User: Which surface of the ribonuclease P protein component does this 67-residue minibinder cover?

Target: MAFNSIVKFELDFSRKYRITKTKDFIEVYNLGNWFNDPLLDVSVKSNTLGITRLGLSVSKSLGNAHERNLIKRRVRNLFINTKNIKKGWDIVVIPKKKSLETEFKFFRKTFINSLQYLCVIPITTTGLENVNEK

Starting binder: EPDLSPEARRYIRNFARSLRQFREADGEISAEEYREHAAFFKSFLESRGLYGISLDFIVRELRRLVQ

The predicted pose of the binder on its target:
């Protein structure tokens, strides 16, 4: 990825695409629809903003600061690079400790399955997913 | 009528909530869409070790619960 593309990528994931307020996290926790898995939990709640936002909840007990930051980057990159995520949703992702020991391709598959299960991406996405890597 | 474990019943209700929220946001779900979601959900149940639940039953239950 060229340097200009990397800088644009980080600028495009601005504060408006993140859930930052505690009240908003609490609303998704309490009112959202849940997907539960050994690798991660995901909750989604519709919003009225016309955009989809990502909230990350990574427990200190998951790992050290480096491990937590690595997982945060994985989720952010997956969120940005997953095509056809529906607009108007607050998505909270809660990675679990097992995810540190899981290959990226399986973590990605679980992340995609969670969004399909929660109906915020289409079940059938022809040629639009990055899933064809061995 | 199939004998469903309480776990399978909980999964069906949970998934139906997701579909209902989708319908409220994006409009009515077609018969074809119900079958597509049900097929995905059947695969999900099998990934959790819950086998033997027919696609037709899942379609009927999702339609009933999403109302």
């Amino acid at each position: 990825m060229a340097f200009n593309s990397i800088v644009k990528f980080e600028l495009d994931f601005s504060r408006k695409y993140r859930i930052t307020k505690t009240k908003d996290f609490i609303e998704v926790y309490n009112l959202g629809n849940w997907f539960n898995d050994p690798l991660l939990d995901v909750s989604v709640k519709s919003n009225t903003l016309g955009i989809t936002r990502l909230g990350l909840s990574v427990s200190k007990s998951l790992g050290n600061a480096h491990e937590r930051n690595l997982i945060k980057r994985r989720v952010r990159n997956l969120f940005i690079n997953t095509k056809n995520i529906k607009k108007g949703w607050d998505i909270v992702v809660i990675p679990k400790k097992k995810s540190l020991e899981t290959e990226f391709k399986f973590f990605r598959k679980t992340f995609i399955n969670s969004l399909q299960y929660l109906c915020v991406i289409p079940i059938t996405t022809t040629g639009l997913e990055n899933v064809n890597e061995k | 009528e199939p004998d469903l474990s309480p776990e399978a019943r909980r999964y069906i209700r949970n998934f139906a909530r997701s579909l209902r929220q989708f319908r409220e946001a994006d409009g009515e779900i077609s018969a074809e869409e119900y079958r597509e979601h049900a097929a995905f959900f059947k695969s999900f149940l099998e990934s959790r070790g819950l086998y033997g639940i027919s696609l037709d039953f899942i379609v009927r239950e999702l339609r009933r619960l999403v109302q």

Expert: Two binder helices lie across a patch made of target strand residues N33, F35, N36, D37 and W89, helix residues Q116, Y117 and L118, and loop residues K86, C119 and I123. All structures and binding changes here are computed from modelled interfaces, not measured. Each step is compared with the reference, meaning the best design so far.

User: Binder R17, on the first helix, lies against target N33 and hydrogen-bonds to it. What does R17→E do?

Expert: Predicted binding is weaker, so the starting design remains the reference. The variant cannot be placed reliably on the target, leaving its contacts unknown. A shorter side chain of opposite charge may be unable to reproduce arginine's interaction with N33.

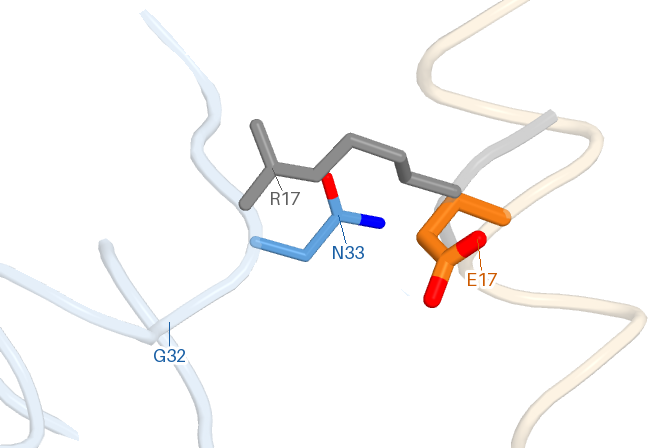
R17→E beside target G32 and N33, with the old side chain gray, the new one orange and target residues blue. The close-ups each come from a single predicted structure, whose polar contacts are dashed; the text follows the consensus of the predictions, so the two can differ.

User: On the second helix, binder H37 rests against target I123. How does H37→R fare?

Expert: Predicted affinity rises sharply, and this becomes the reference. R37 keeps the contact with I123 and also reaches target C119, while binder F40 picks up target N113. Arginine's long, flexible side chain probably follows this target loop better than a compact histidine ring does.

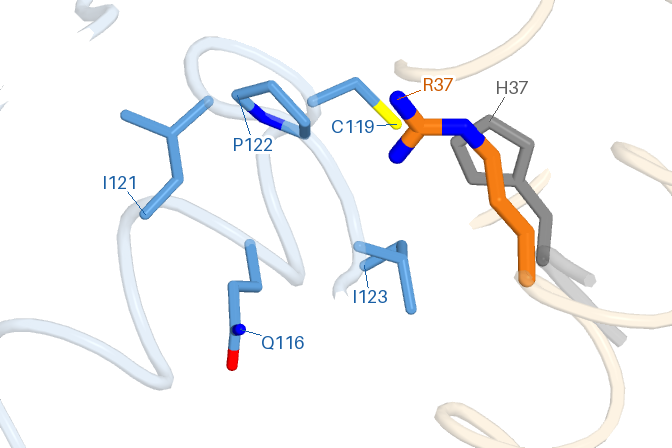
H37→R with target Q116, C119, I121 and I123.

User: Binder F22 sits against target K86 and C119. What happens with F22→A?

Expert: The mutation is expected to help and is carried forward with R37. A22 only grazes target K86, W89 and C119, but binder A25 now meets W89 and binder N14 meets target Y117. Hydrogen bonds from N14 to the target W34 backbone and from binder Q21 to target N33 disappear, and binder R37 comes near the similarly charged K86. Removing the ring may let the helix settle enough to outweigh those costs.

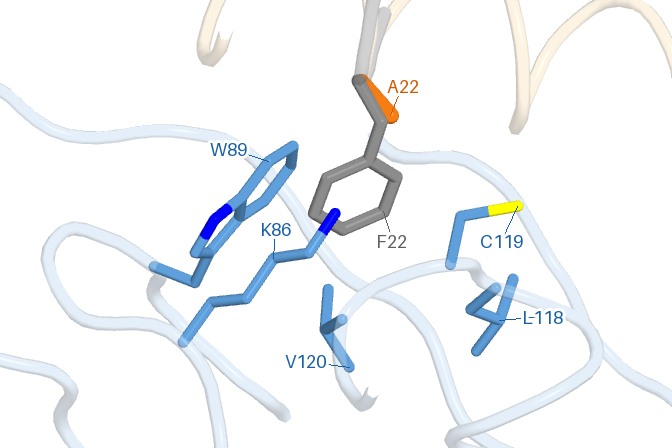
F22→A with target K86, W89, L118 and C119.

User: What about R17→V, at the binder arginine that hydrogen-bonds to target N33?

Expert: Predicted affinity falls, and R17 stays. Valine still touches N33, but its side chain cannot hydrogen-bond. Binder S18 gains target C119, while binder Q21 and A25 lose target W89. Together with the glutamate result, this suggests the position needs a long hydrogen-bond donor.

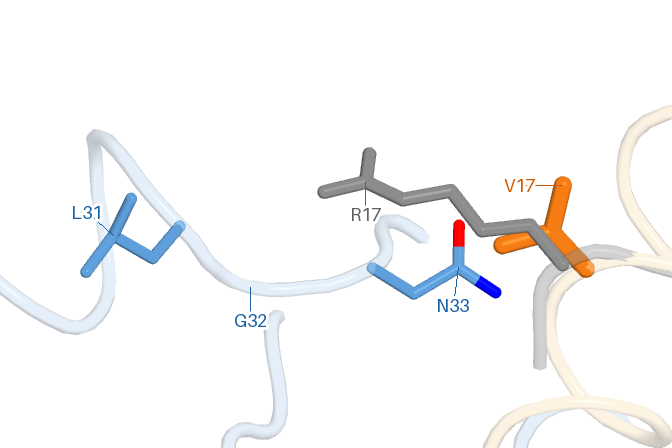
R17→V with target L31, G32 and N33.

User: Binder S43, on the second helix, has no consistent contact with the target. What is the effect of S43→R?

Expert: It is predicted to be neutral and is not kept. Arginine finds no lasting partner either, so its extra length and charge probably have little to act on.

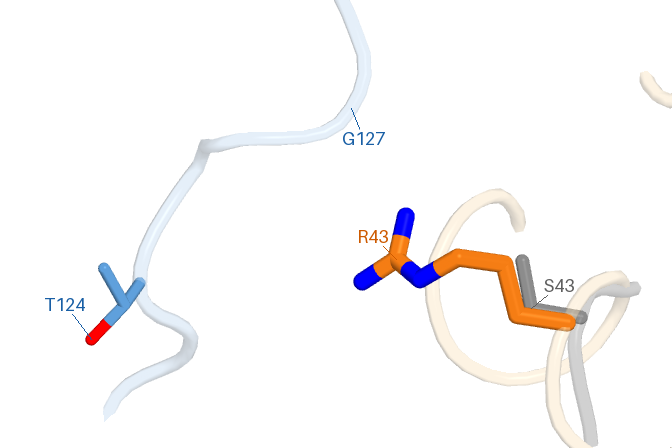
S43→R with target T124 and G127.

User: On the first helix, binder Y11 just brushes target Y117. And Y11→V?

Expert: That is expected to hurt, so Y11 remains. Valine also brushes Y117. Binder N14 trades its contact with Y117 for a hydrogen bond to the target W34 backbone, and binder Q21 regains its bond to target N33. These mixed shifts do not clearly explain the loss.

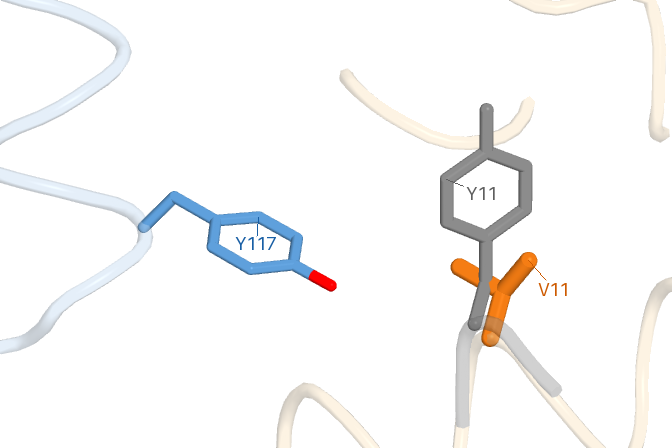
Y11→V with target Y117.

User: Binder A25 lies against target W89. What comes of A25→W?

Expert: Predicted binding is much weaker, and alanine is retained. W25 touches target S46 as well as W89, and binder Q21 hydrogen-bonds to target N33, so the contacts alone do not account for the result. The large indole may crowd a space that suits a methyl group.

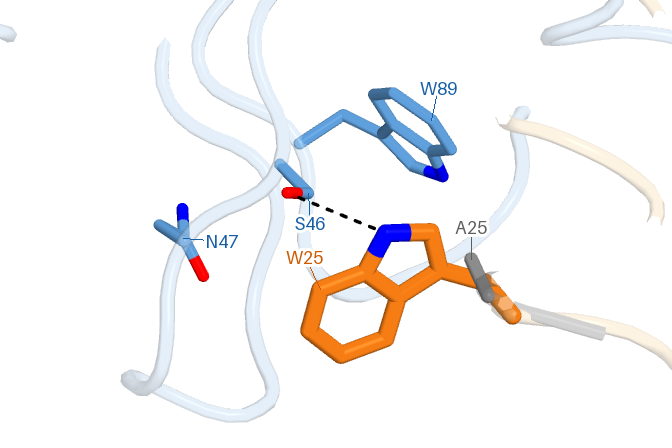
A25→W with target S46, N47 and W89.

User: Binder R48, on the second helix, forms a salt bridge with target D37 and a hydrogen bond to the target N36 backbone. How does R48→N compare?

Expert: It is predicted to be strongly deleterious and is dropped. N48 holds no stable contact with the target, and binder R37 loses a hydrogen bond to the target Q116 backbone. Asparagine has no charge to pair with the aspartate and is probably too short to reach that strand.

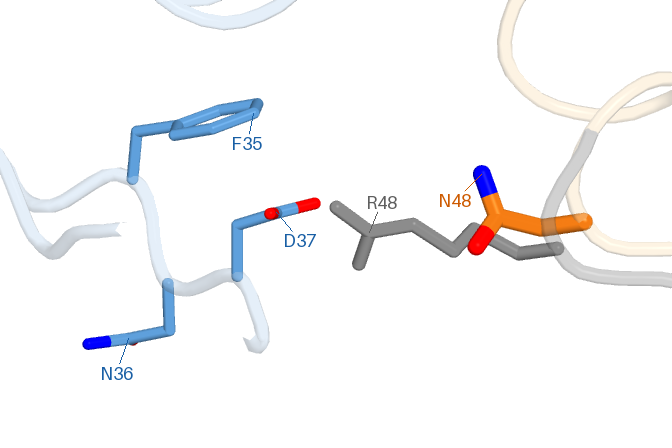
R48→N with target F35, N36 and D37.

User: Binder F41 presses against target Y117. What does F41→D give?

Expert: Predicted affinity falls steeply, so F41 is kept. No dependable bound arrangement emerges. A likely cause is that aspartate removes aromatic packing and puts a charge where it would be partly shielded from water.

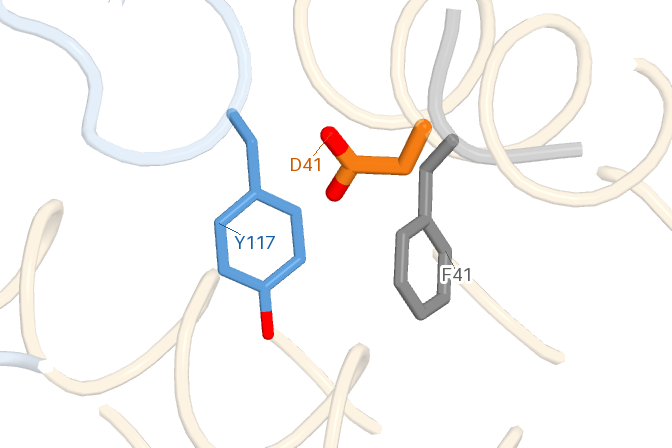
F41→D with target Y117.

User: Back on the first helix, binder S18 contacts target L118. What about S18→W?

Expert: The mutation is expected to hurt badly, and the reference is unchanged. The modelled complex is too uncertain to assign contacts. Serine may sit where the two proteins approach closely, leaving no room for tryptophan.

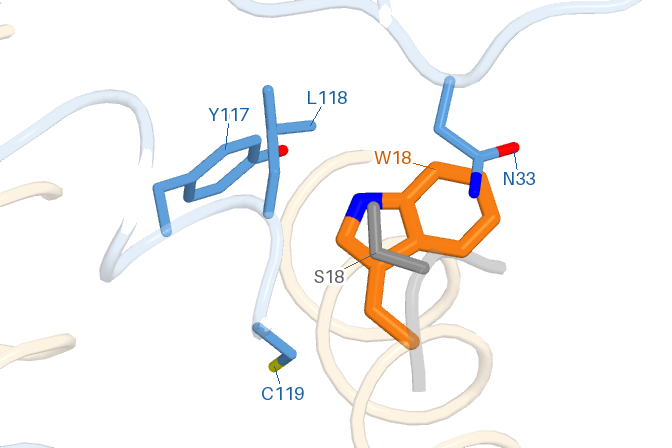
S18→W with target N33, Y117, L118 and C119.

User: In the reference, binder R37 lies along target C119 and I123, near K86, and hydrogen-bonds to the backbone of target Q116 and I121. What does R37→F do?

Expert: Predicted binding is far weaker, so R37 stays. This variant has no reliable placement on the target. Phenylalanine removes the like-charge pairing with K86, but its ring cannot donate hydrogen bonds. Arginine's advantage over both this ring and histidine plausibly comes from combining reach with a polar tip.

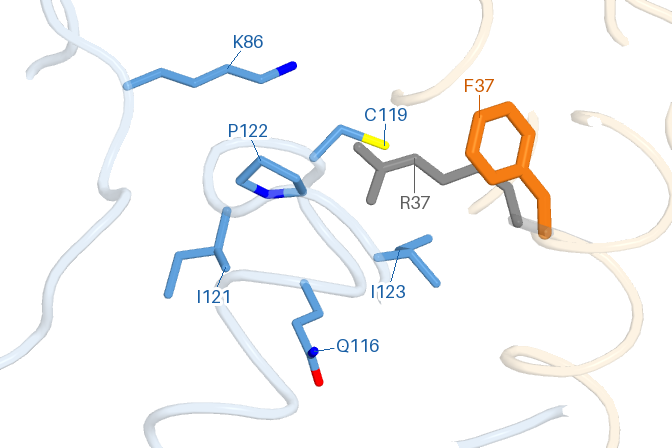
R37→F with target K86, Q116, C119, I121 and I123.

User: Suppose the mutation is R48→H, at the binder residue that engages target N36 and D37. What then?

Expert: Predicted affinity falls, and arginine is retained. Like asparagine, histidine makes no persistent target contact, and the bond from binder R37 to the target Q116 backbone is lost again. Being shorter and mostly uncharged, it seems unable to replace the salt bridge.

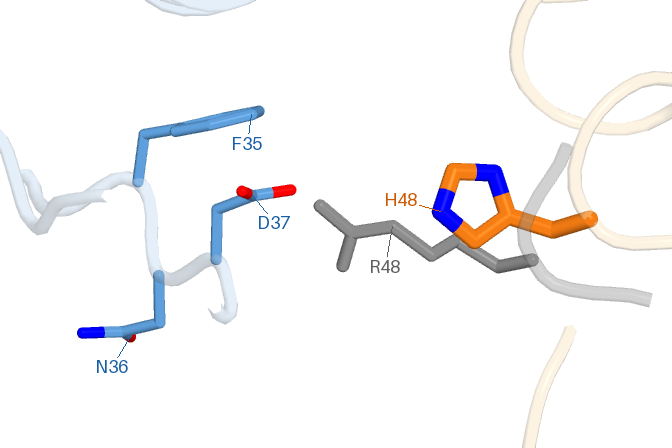
R48→H with target F35, N36 and D37.

User: Binder F44, on the second helix, touches both F35 and Y117 of the target. How does F44→S turn out?

Expert: It is predicted to be highly deleterious and is set aside. Serine loses F35 and only skims Y117. Binder N14 also loses Y117, and binder R48 loses its salt bridge to target D37. The phenyl ring appears to link two target aromatics while holding other contacts in position.

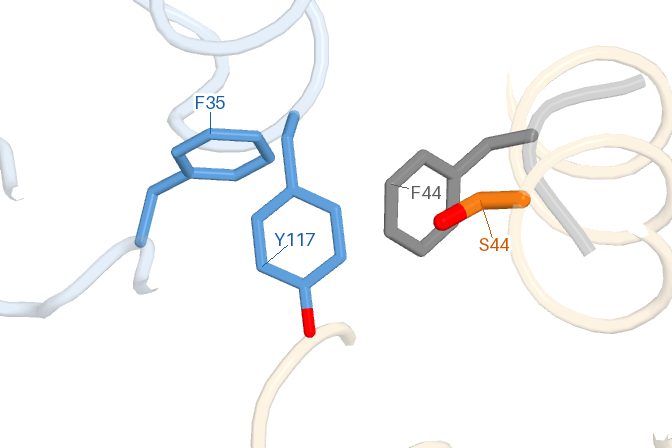
F44→S with target F35 and Y117.

User: And F44→Y, at that same contact with target F35 and Y117?

Expert: Predicted binding is weaker, so F44 remains. Tyrosine keeps both contacts, and binder N14 gains a hydrogen bond to the target W34 backbone, which leaves the decline unexplained by contacts. One possibility is that the added hydroxyl is costly to bury there.

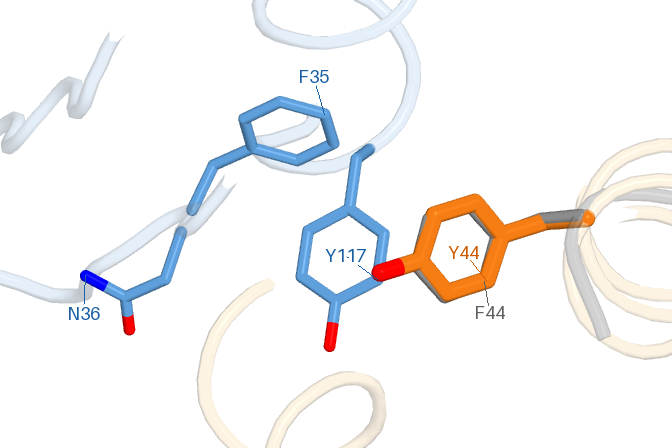
F44→Y with target F35, N36 and Y117.

User: Binder Q21, on the first helix, leans on target W89. What does Q21→R change?

Expert: Predicted affinity is about the same, and the mutation is not adopted. R21 makes only glancing contact with target N33 and W89, which suggests that glutamine's packing on W89 contributes little.

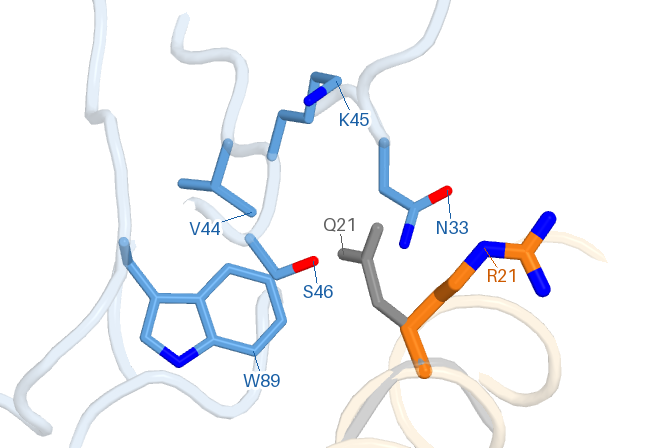
Q21→R with target N33, V44, K45, S46 and W89.

User: What if that glutamine beside target W89 is replaced through Q21→S?

Expert: Predicted binding is stronger, and S21 joins R37 and A22 in the reference. Serine gives up W89 and hydrogen-bonds to target N33. Glutamine makes such a bond in some variants too, but a short side chain may form it with less loss of flexibility.

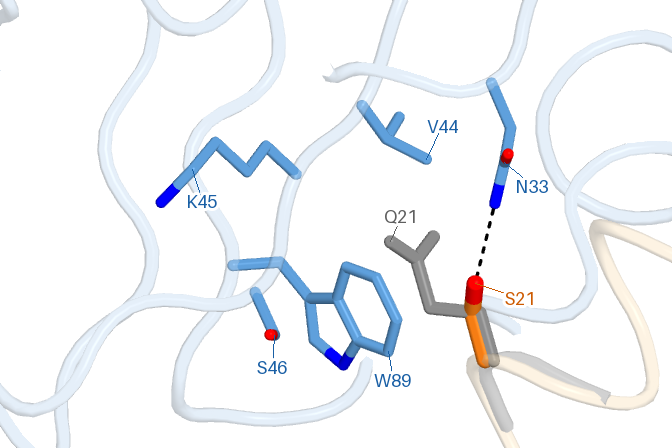
Q21→S with target N33, V44, K45, S46 and W89.

User: Binder Y11 still makes only light contact with target Y117. How does Y11→H do?

Expert: This step is predicted to be neutral, so Y11 stays. H11 hydrogen-bonds to Y117, but binder R37 loses its bond to the target Q116 backbone, binder F40 loses target N113, and binder F41 loses Y117. The gain and losses may cancel.

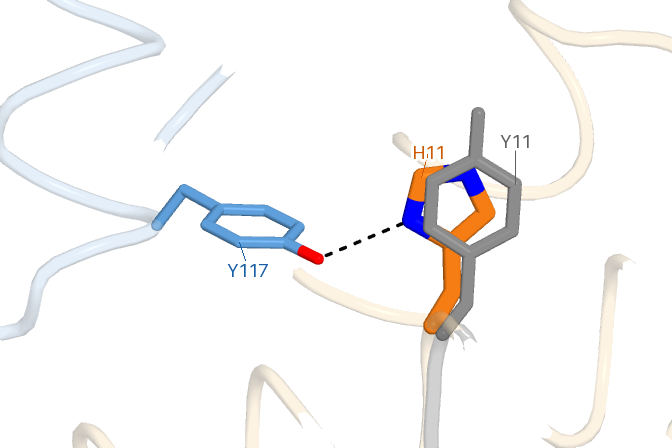
Y11→H with target Y117.

User: What is predicted for S18→H, where the binder serine meets target L118?

Expert: It is expected to hurt greatly, and serine is kept. H18 touches target N33, Y117 and L118. However, binder R17 loses its packing on N33 and its hydrogen bond to the target L31 backbone, and binder R37 loses its bond to the target Q116 backbone. As with tryptophan, bulk here probably pushes other contacts out of place.

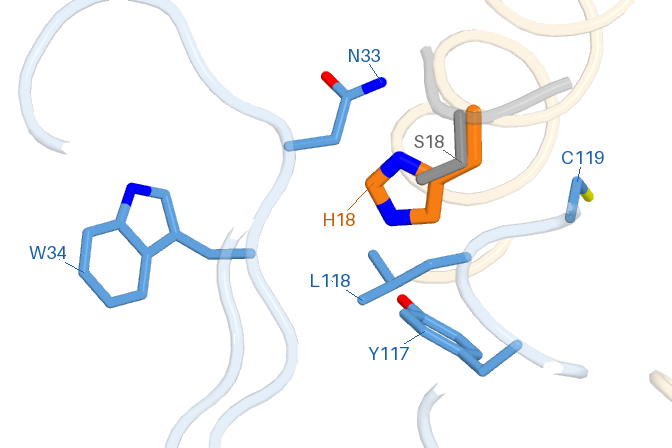
S18→H with target N33, W34, Y117, L118 and C119.

User: Which design is best overall?

Expert: The one carrying H37→R, F22→A and Q21→S. Its predicted binding is much stronger than that of the starting binder, and its interface is modelled with confidence.

Final binder: EPDLSPEARRYIRNFARSLRSAREADGEISAEEYRERAAFFKSFLESRGLYGISLDFIVRELRRLVQ

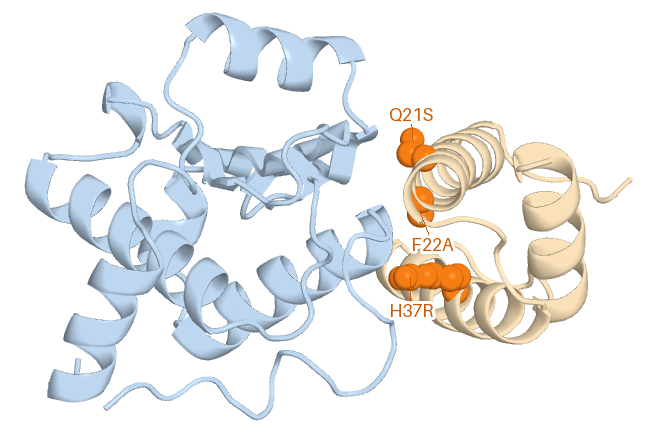
The final complex, with the target pale blue, the binder pale orange and the changed side chains S21, A22 and R37 as orange spheres.

User: So what does this target want from a binder?

Expert: The predictions favor an aromatic cluster around target Y117, built from binder F15, F40, F41 and F44, with F44 also reaching target F35. Of these, only positions 41 and 44 are varied, and both prefer phenylalanine.

Around that cluster they favor long, hydrogen-bonding arginines. Binder R17 engages target N33 and the L31 backbone. Binder R37 lies along target C119 and I123 and bonds to the Q116 and I121 backbone. Binder R48 pairs with target D37 and the N36 backbone. Binder D26 adds a salt bridge to target K86, though no step tests it.

Along the first helix, they favor small binder side chains: S18 against target L118, S21 bonding to target N33, alanine at 22, and A25 against target W89.

They disfavor bulky rings at binder positions 18 and 25, aspartate at 41, serine or even tyrosine at 44, valine at 11, and shorter substitutes for the three arginines. Extra contacts alone are a poor guide, since a larger side chain can touch more of this target while predicted affinity falls.